Supplementary note: stepwise changes to a nanobody against the response regulator MprA

The target is the response regulator MprA from a member of the Pirellulaceae; the sequence used here may be one domain of a longer protein. Response regulators are bacterial signalling proteins, typically switched by phosphorylation of an aspartate.

Target sequence: MNTILLIDDDELDQYLCSRVFKRSGLSLNLLTASDGVEALELLSDTERCPDLILLDINMPRMNGLEFLTEFSKFEHRDLPVIVMLTSSDQRSDREAAMKHPAVKDYFLKPLCKEMIEKLVSLVQAAKADVEAKEQE

The site combines a helical face, running from Glu11 to Lys22, with the strand Asn29 to Thr32, and is edged by Asp10, Leu42 and Arg48. It is chemically mixed: Leu12, Tyr15, Leu30 and Leu31 offer hydrophobic surface, Arg19, Lys22 and Arg48 carry positive charge, and Asp10 and Glu11 carry negative charge.

The binder is a nanobody, numbered sequentially along the chain shown.

Starting binder sequence: QVKLQESGGGLVQPGESLTLSCAVSVRVSDAAPIGWYRQAPGKQREMVASIFSSGRLLYLDSVKGRFTVSRDNTKNTVKLQMNSLKPEDTAIYYCNAEFRRRGILDEYWGQGTQVTVSS

A model of the two together, with the target as the first chain:
Amino acid sequence: MNTILLIDDDELDQYLCSRVFKRSGLSLNLLTASDGVEALELLSDTERCPDLILLDINMPRMNGLEFLTEFSKFEHRDLPVIVMLTSSDQRSDREAAMKHPAVKDYFLKPLCKEMIEKLVSLVQAAKADVEAKEQE
Amino acid sequence: QVKLQESGGGLVQPGESLTLSCAVSVRVSDAAPIGWYRQAPGKQREMVASIFSSGRLLYLDSVKGRFTVSRDNTKNTVKLQMNSLKPEDTAIYYCNAEFRRRGILDEYWGQGTQVTVSS
């Protein structure tokens, strides 16, 4: 797990996430976007494809569920992994997000160390699937 | 090349006040966030106070009501007013700023200034 895109409009939540990743001791690149529109722009301009997207739902201009709809239009294999990181505990939001195949889990804020371990495992599993598909 | 330079540290008695200042070599309003960390001997560095680009403030619980962080965009400085100082506040205080360009976060630290509150 080398590159993470955090999509969240709240600068305090972005800061707290950044600090949890720094304390984890993992060597990784953290990219941030404040809404779905900025996130799509970062994703379109890249030699830097993220391994993982952490996605909030409640954002201006393009919310997290709208981002998932737009992102689904792009061809991708098993990367990036998308994990929701949001304050929304509504069942309808969880169901809508989890319908997208790239979305692998749904976390409630705040980010904690146990969640980082699960994120590492999800990315590693997806990388293994990409390697297996090289036979096709 | 972002440079941060702290000043205003020193030795004081319990209950006294100090004002720390951080001079920033670029527009301080471009930092998100900018603020202060401290590190006592043998302890981990901890956030003391931060200002976000929106003007939102964040404080360490143990300093709330005693410390005030402020930003002067004209002078390109960040200040920490420390009132009712306690021996537990003894530490090296660091200015810290984060700048974001095209999603990438760059973090900068000052050299630190010593604050000593006699016991």

In the starting model, the binder's CDR2 lies along the helix, with Phe52 against Glu11, Leu12 and Tyr15, and Arg56 paired with Asp10. Its CDR3 reaches the strand and also places Glu98 and Glu107 near Arg19 and Lys22. All structures here are models, and every verdict on binding comes from a computed score for the interface, not from an experiment. Each step below changes the running best, meaning the most favorably predicted design so far.

Introducing Leu58Tyr into the binder is predicted to lower its affinity for the target. In the running best, the CDR2 residue Leu58 rests against the target's Leu12 and Tyr15. The model finds no reliable placement for the variant, so Tyr58's contacts cannot be read. A plausible reason is that the larger, more polar tyrosine fits this hydrophobic patch less well. Leu58 stays.

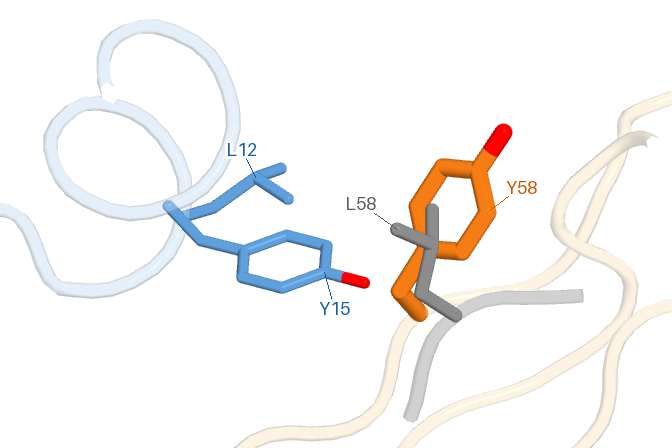
Close-up of Leu58Tyr with the target's Leu12 and Tyr15; the old side chain is gray, the new one orange and the target's residues blue. Here and below, any dashes link polar atoms that lie close in one sampled model; some don't hold up in repeat predictions, and the text doesn't count them.

Entry: Ser53Thr + Arg100Trp, binder against the target: a large predicted regression from the running best. Ser53, in CDR2, hydrogen-bonds to Glu11 through both its backbone and its side chain. Arg100, in CDR3, hydrogen-bonds to Thr32 and forms a salt bridge with Glu38. Tryptophan cannot replace that charge, which may contribute to the loss, but the two changes are not separated and the variant has no dependable pose. The running best is unchanged.

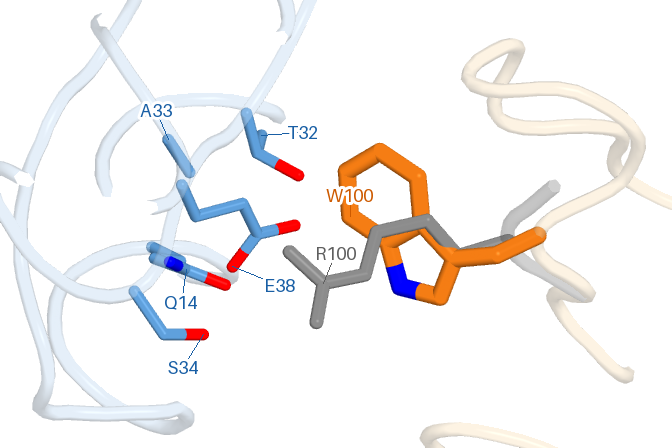
Close-up of Arg100Trp, laid onto the earlier design's pose, with the target's Gln14, Thr32, Ala33, Ser34 and Glu38.

Carrying Arg102Asp, the binder is probably no different a binder from the running best. Arg102, in CDR3, only grazes the target's Leu42. In the variant, the backbone of Asp102 hydrogen-bonds to Arg48. Because the new contact comes from the backbone, it says little about the aspartate side chain itself. The change is not carried forward.

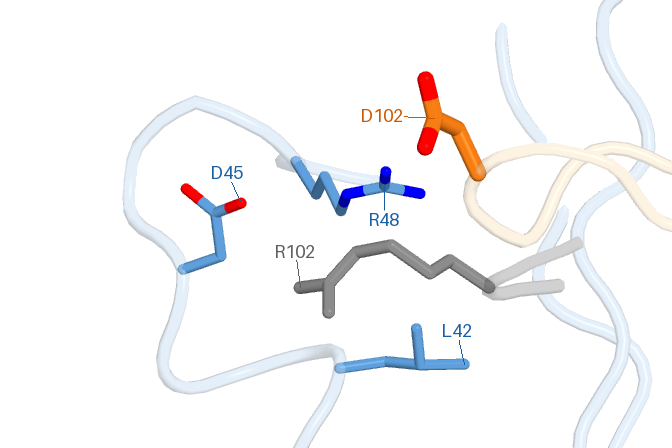
Close-up of Arg102Asp with the target's Leu42, Asp45 and Arg48.

Introducing Ser54His + Arg56Thr into the binder is predicted to lower its affinity for the target by a large margin. Ser54 contributes a backbone hydrogen bond to Glu11, while Arg56 forms a salt bridge with Asp10 and lies against Leu12. Threonine has no charge to offer Asp10, a likely part of the cost. The variant's placement is uncertain, and the share owed to histidine is unknown. Both original residues remain.

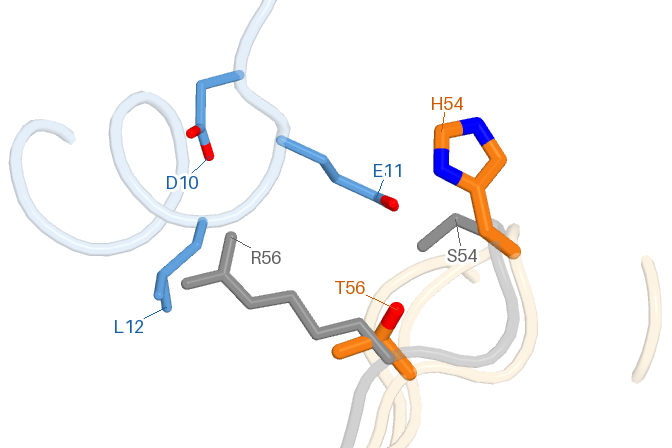
Close-up of Arg56Thr and Ser54His with the target's Asp10, Glu11 and Leu12.

Entry: Glu98Ile, binder against the target: a predicted improvement on the running best. Glu98, in CDR3, forms salt bridges with Arg19 and Lys22; Ile98 gives these up and packs against Tyr15. The exchange may be affordable because Glu107 also pairs with both basic residues, while isoleucine adds hydrophobic contact. Elsewhere, Gly103 gains a backbone hydrogen bond to Thr32 and Ser54 loses its bond to Glu11. Ile98 is carried forward.

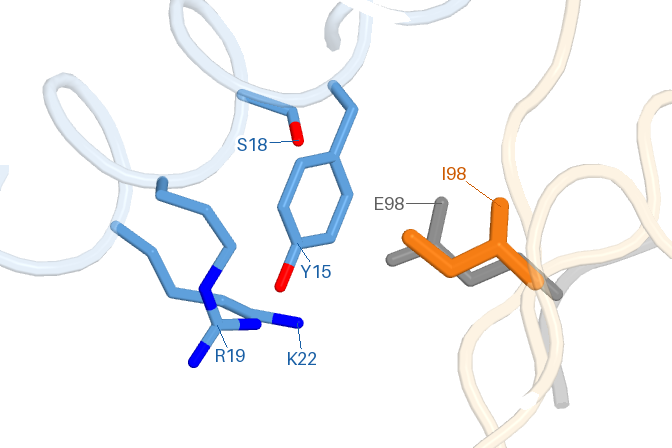
Close-up of Glu98Ile with the target's Tyr15, Ser18, Arg19 and Lys22.

Carrying Ser54Ile + Glu107Asp, the binder is probably a much weaker binder than the running best. Ser54 now makes only slight contact with Glu11, whereas Glu107, in CDR3, holds salt bridges to Arg19 and Lys22. Aspartate keeps the negative charge on a shorter side chain, so reduced reach may matter. No trustworthy pose is available to test this, and isoleucine at 54 could equally be responsible. Neither change is kept.

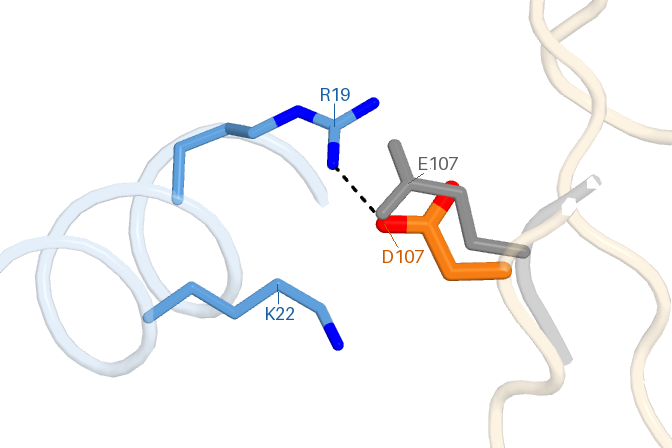
Close-up of Glu107Asp with the target's Arg19 and Lys22.

Introducing Ile34Val + Ile104Val into the binder is predicted to raise its affinity for the target. Position 34, in CDR1, has no steady contact with the target before or after. In CDR3, Ile104 lightly touches Leu30 and Leu31, while the smaller Val104 packs more definitely on Leu31. That firmer hydrophobic contact may help, though the contribution of Val34 is not isolated. Both valines are carried forward.

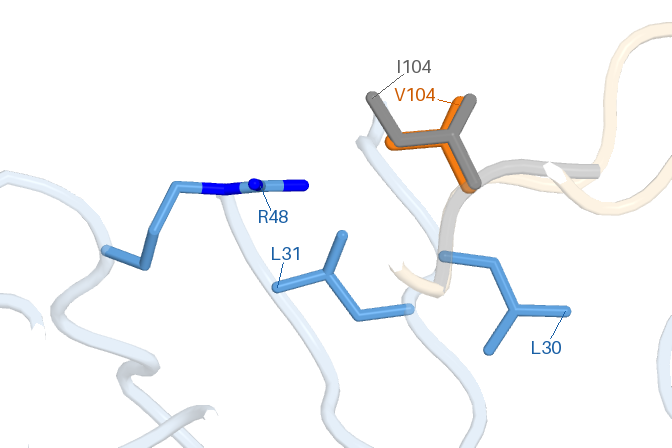
Close-up of Ile104Val with the target's Leu30, Leu31 and Arg48.

Entry: Phe52Val + Leu105Ile, binder against the target: a large predicted regression from the running best. Phe52 covers Glu11, Leu12 and Tyr15 from CDR2; Leu105 packs on Thr32 from CDR3. Valine is much smaller than phenylalanine and lacks its ring, so lost packing on the helix is a reasonable suspect. The pair leaves the blame undivided, and the model does not settle on a pose. Phe52 and Leu105 stay.

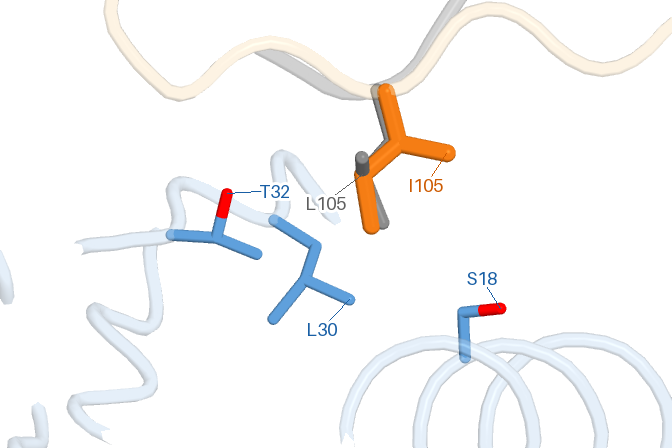
Close-up of Leu105Ile with the target's Ser18, Leu30 and Thr32.

Carrying Phe52Leu, the binder is probably a much weaker binder than the running best. This change stands alone, so the predicted loss belongs to position 52. Leucine is hydrophobic but smaller and not aromatic, which suggests that greasiness alone does not replace the phenylalanine ring over Leu12 and Tyr15. The variant's own contacts remain unresolved. Phe52 is retained.

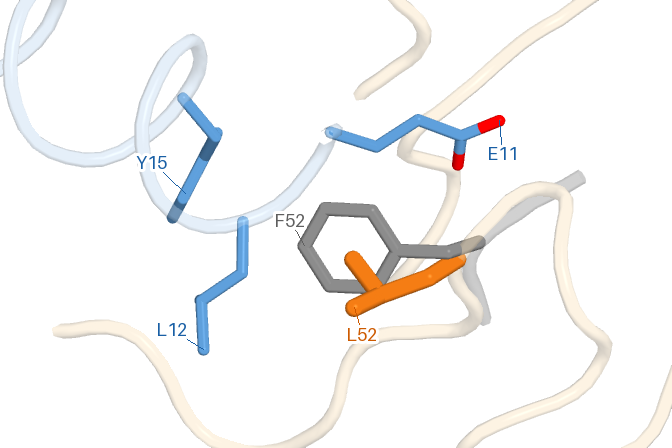
Close-up of Phe52Leu, laid onto the earlier design's pose, with the target's Glu11, Leu12 and Tyr15.

Introducing Pro33Leu + Gly103Asp into the binder is predicted to lower its affinity for the target by a large margin. Pro33, in CDR1, packs on Tyr15. Gly103, in CDR3, uses its backbone to hydrogen-bond with Thr32, at both the backbone and the side chain. Aspartate brings a charge to a position that had no side chain, which may disturb this arrangement. Without a confident model or separate variants, that remains tentative. The running best stands.

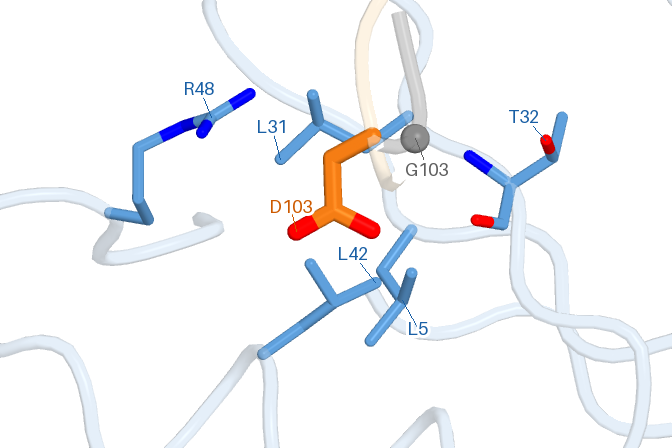
Close-up of Gly103Asp, laid onto the earlier design's pose, with the target's Leu5, Leu31, Thr32, Leu42 and Arg48.

Entry: Arg102Asp + Glu107Arg, binder against the target: a predicted regression from the running best. Before the change, the backbone of Arg102 hydrogen-bonds to Arg48, and Glu107 pairs with Arg19 and Lys22. Afterwards, Asp102 has no steady contact, and Arg107 pairs instead with the target's Glu41 and Asp45 in a different overall pose. Reversing the charge at 107 would make Arg19 and Lys22 unfavorable neighbors, a likely reason for the shift. Neither change is adopted.

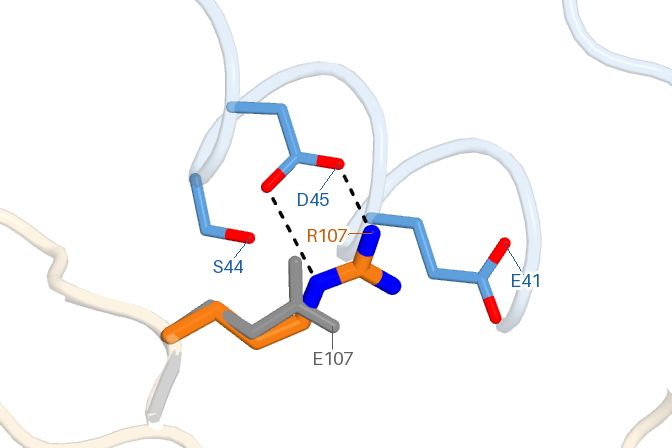
Close-up of Glu107Arg, with the old binder laid onto the new pose, and the target's Glu41, Ser44 and Asp45.

Carrying Gly103Pro, the binder is probably no different a binder from the running best. Pro103 keeps the backbone hydrogen bonds to Thr32 and adds packing on Leu31, Leu42 and Arg48. Meanwhile, Arg100 leaves Thr32 for Glu11 and Gln14. The gains and losses may roughly cancel. Gly103 remains in the running best.

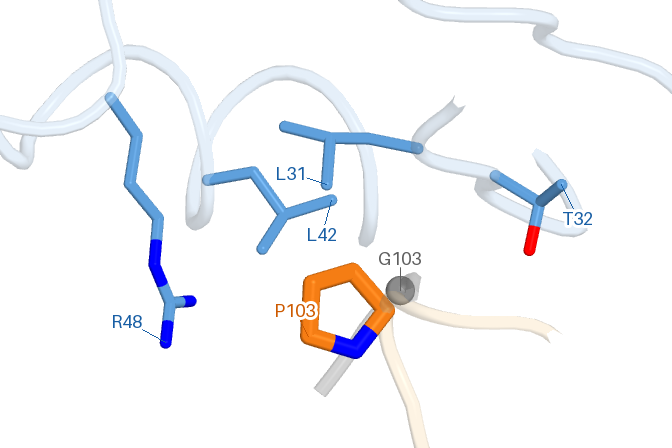
Close-up of Gly103Pro with the target's Leu31, Thr32, Leu42 and Arg48.

Introducing Arg56Thr + Gly103Ser into the binder is predicted to lower its affinity for the target. Thr56 has no steady contact, so the salt bridge with Asp10 and the packing on Leu12 disappear. Ser103 touches Leu31 and keeps the backbone-to-backbone bond with Thr32, but loses the one to Thr32's side chain. The missing charge pair at 56 is a probable contributor, although the changes are tested together. Neither is kept.

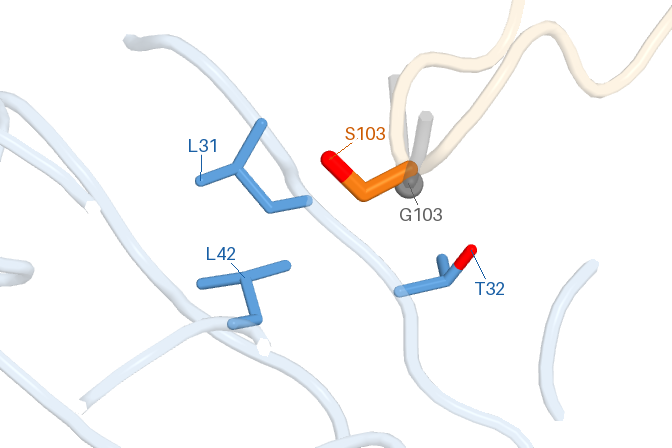
Close-up of Gly103Ser with the target's Leu31, Thr32 and Leu42.

Entry: Leu105Tyr, binder against the target: a predicted improvement on the running best. Leu105 packs only on Thr32. Tyr105 spreads over Gln14, Ser18, Leu30 and Thr32, and its backbone pairs with that of Leu30. The larger aromatic side chain probably helps by covering more of the groove between helix and strand. Gly103 loses one backbone hydrogen bond to Thr32, evidently a tolerable cost in the prediction. Tyr105 is carried forward.

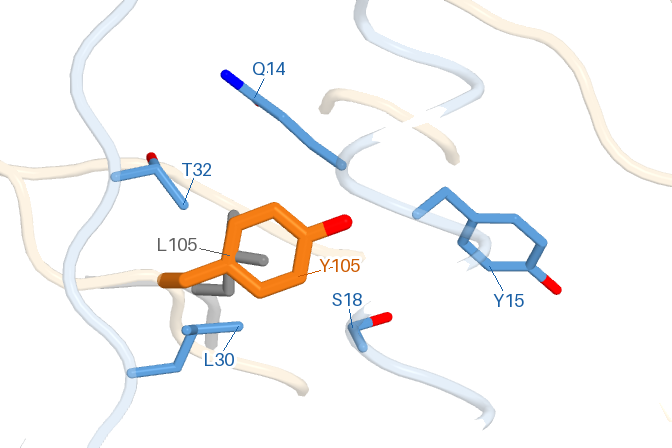
Close-up of Leu105Tyr with the target's Gln14, Tyr15, Ser18, Leu30 and Thr32.

Carrying Arg100Asn + Val104Thr, the binder is probably a stronger binder than the running best. Asn100 keeps the side-chain hydrogen bonds to Thr32, at both its backbone and its side chain, but gives up the salt bridge with Glu38. Thr104 exchanges packing on Leu31 for a hydrogen bond to Arg48. Small polar side chains may suit this edge of the strand, though the two effects are not separated. Both changes are carried forward.

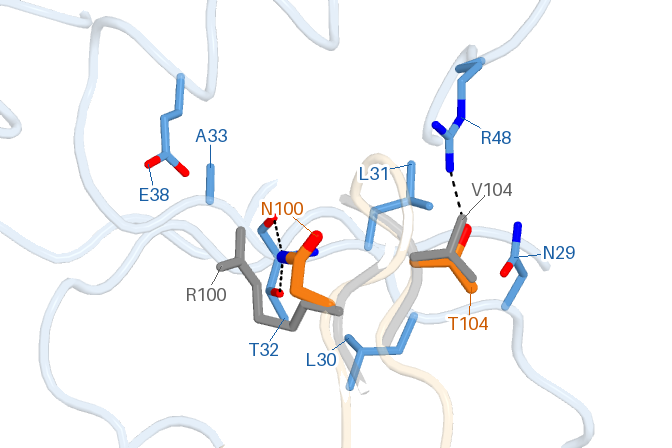
Close-up of Arg100Asn and Val104Thr with the target's Asn29, Leu30, Leu31, Thr32, Ala33, Glu38 and Arg48.

This last design is the overall best, and its predicted gain over the starting binder is large. It carries Ile34Val, Glu98Ile, Arg100Asn, Ile104Thr and Leu105Tyr.

Final binder sequence: QVKLQESGGGLVQPGESLTLSCAVSVRVSDAAPVGWYRQAPGKQREMVASIFSSGRLLYLDSVKGRFTVSRDNTKNTVKLQMNSLKPEDTAIYYCNAIFNRRGTYDEYWGQGTQVTVSS

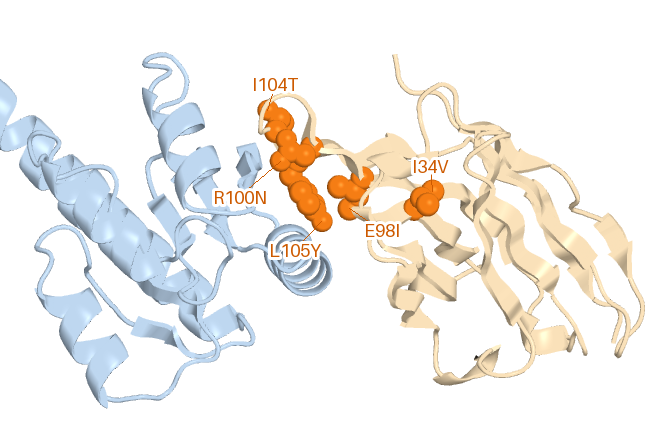
The whole final complex, with the target pale blue, the binder pale orange, and the side chains that differ from the start shown as orange spheres.

Taken together, the predictions favor a binder that covers the helix with hydrophobic side chains and meets the strand with hydrogen bonds. Position 52 gives the clearest lesson: keep phenylalanine over Glu11, Leu12 and Tyr15, since leucine alone is predicted to be very costly. Leucine is preferred to tyrosine at 58, and isoleucine to glutamate at 98, beside Tyr15. At 105, a broad tyrosine is favored over leucine.

Charge is best placed selectively. Arginine at 56 suits Asp10, and both tested pairs that replace it with threonine are predicted to be worse. Glutamate at 107 suits Arg19 and Lys22; shortening it or reversing its charge coincides with predicted losses, though always alongside another change. At 100 and 104, asparagine and threonine are favored as a pair, bonding to Thr32 and Arg48.

Position 103 tolerates proline, while aspartate and serine appear only in less favorable pairs, so the evidence does not show that glycine is essential. Swapping arginine for aspartate at 102 makes little predicted difference on its own. Changes at 33, 53 and 54 accompany losses but are never isolated, so the cautious course is to leave those residues alone.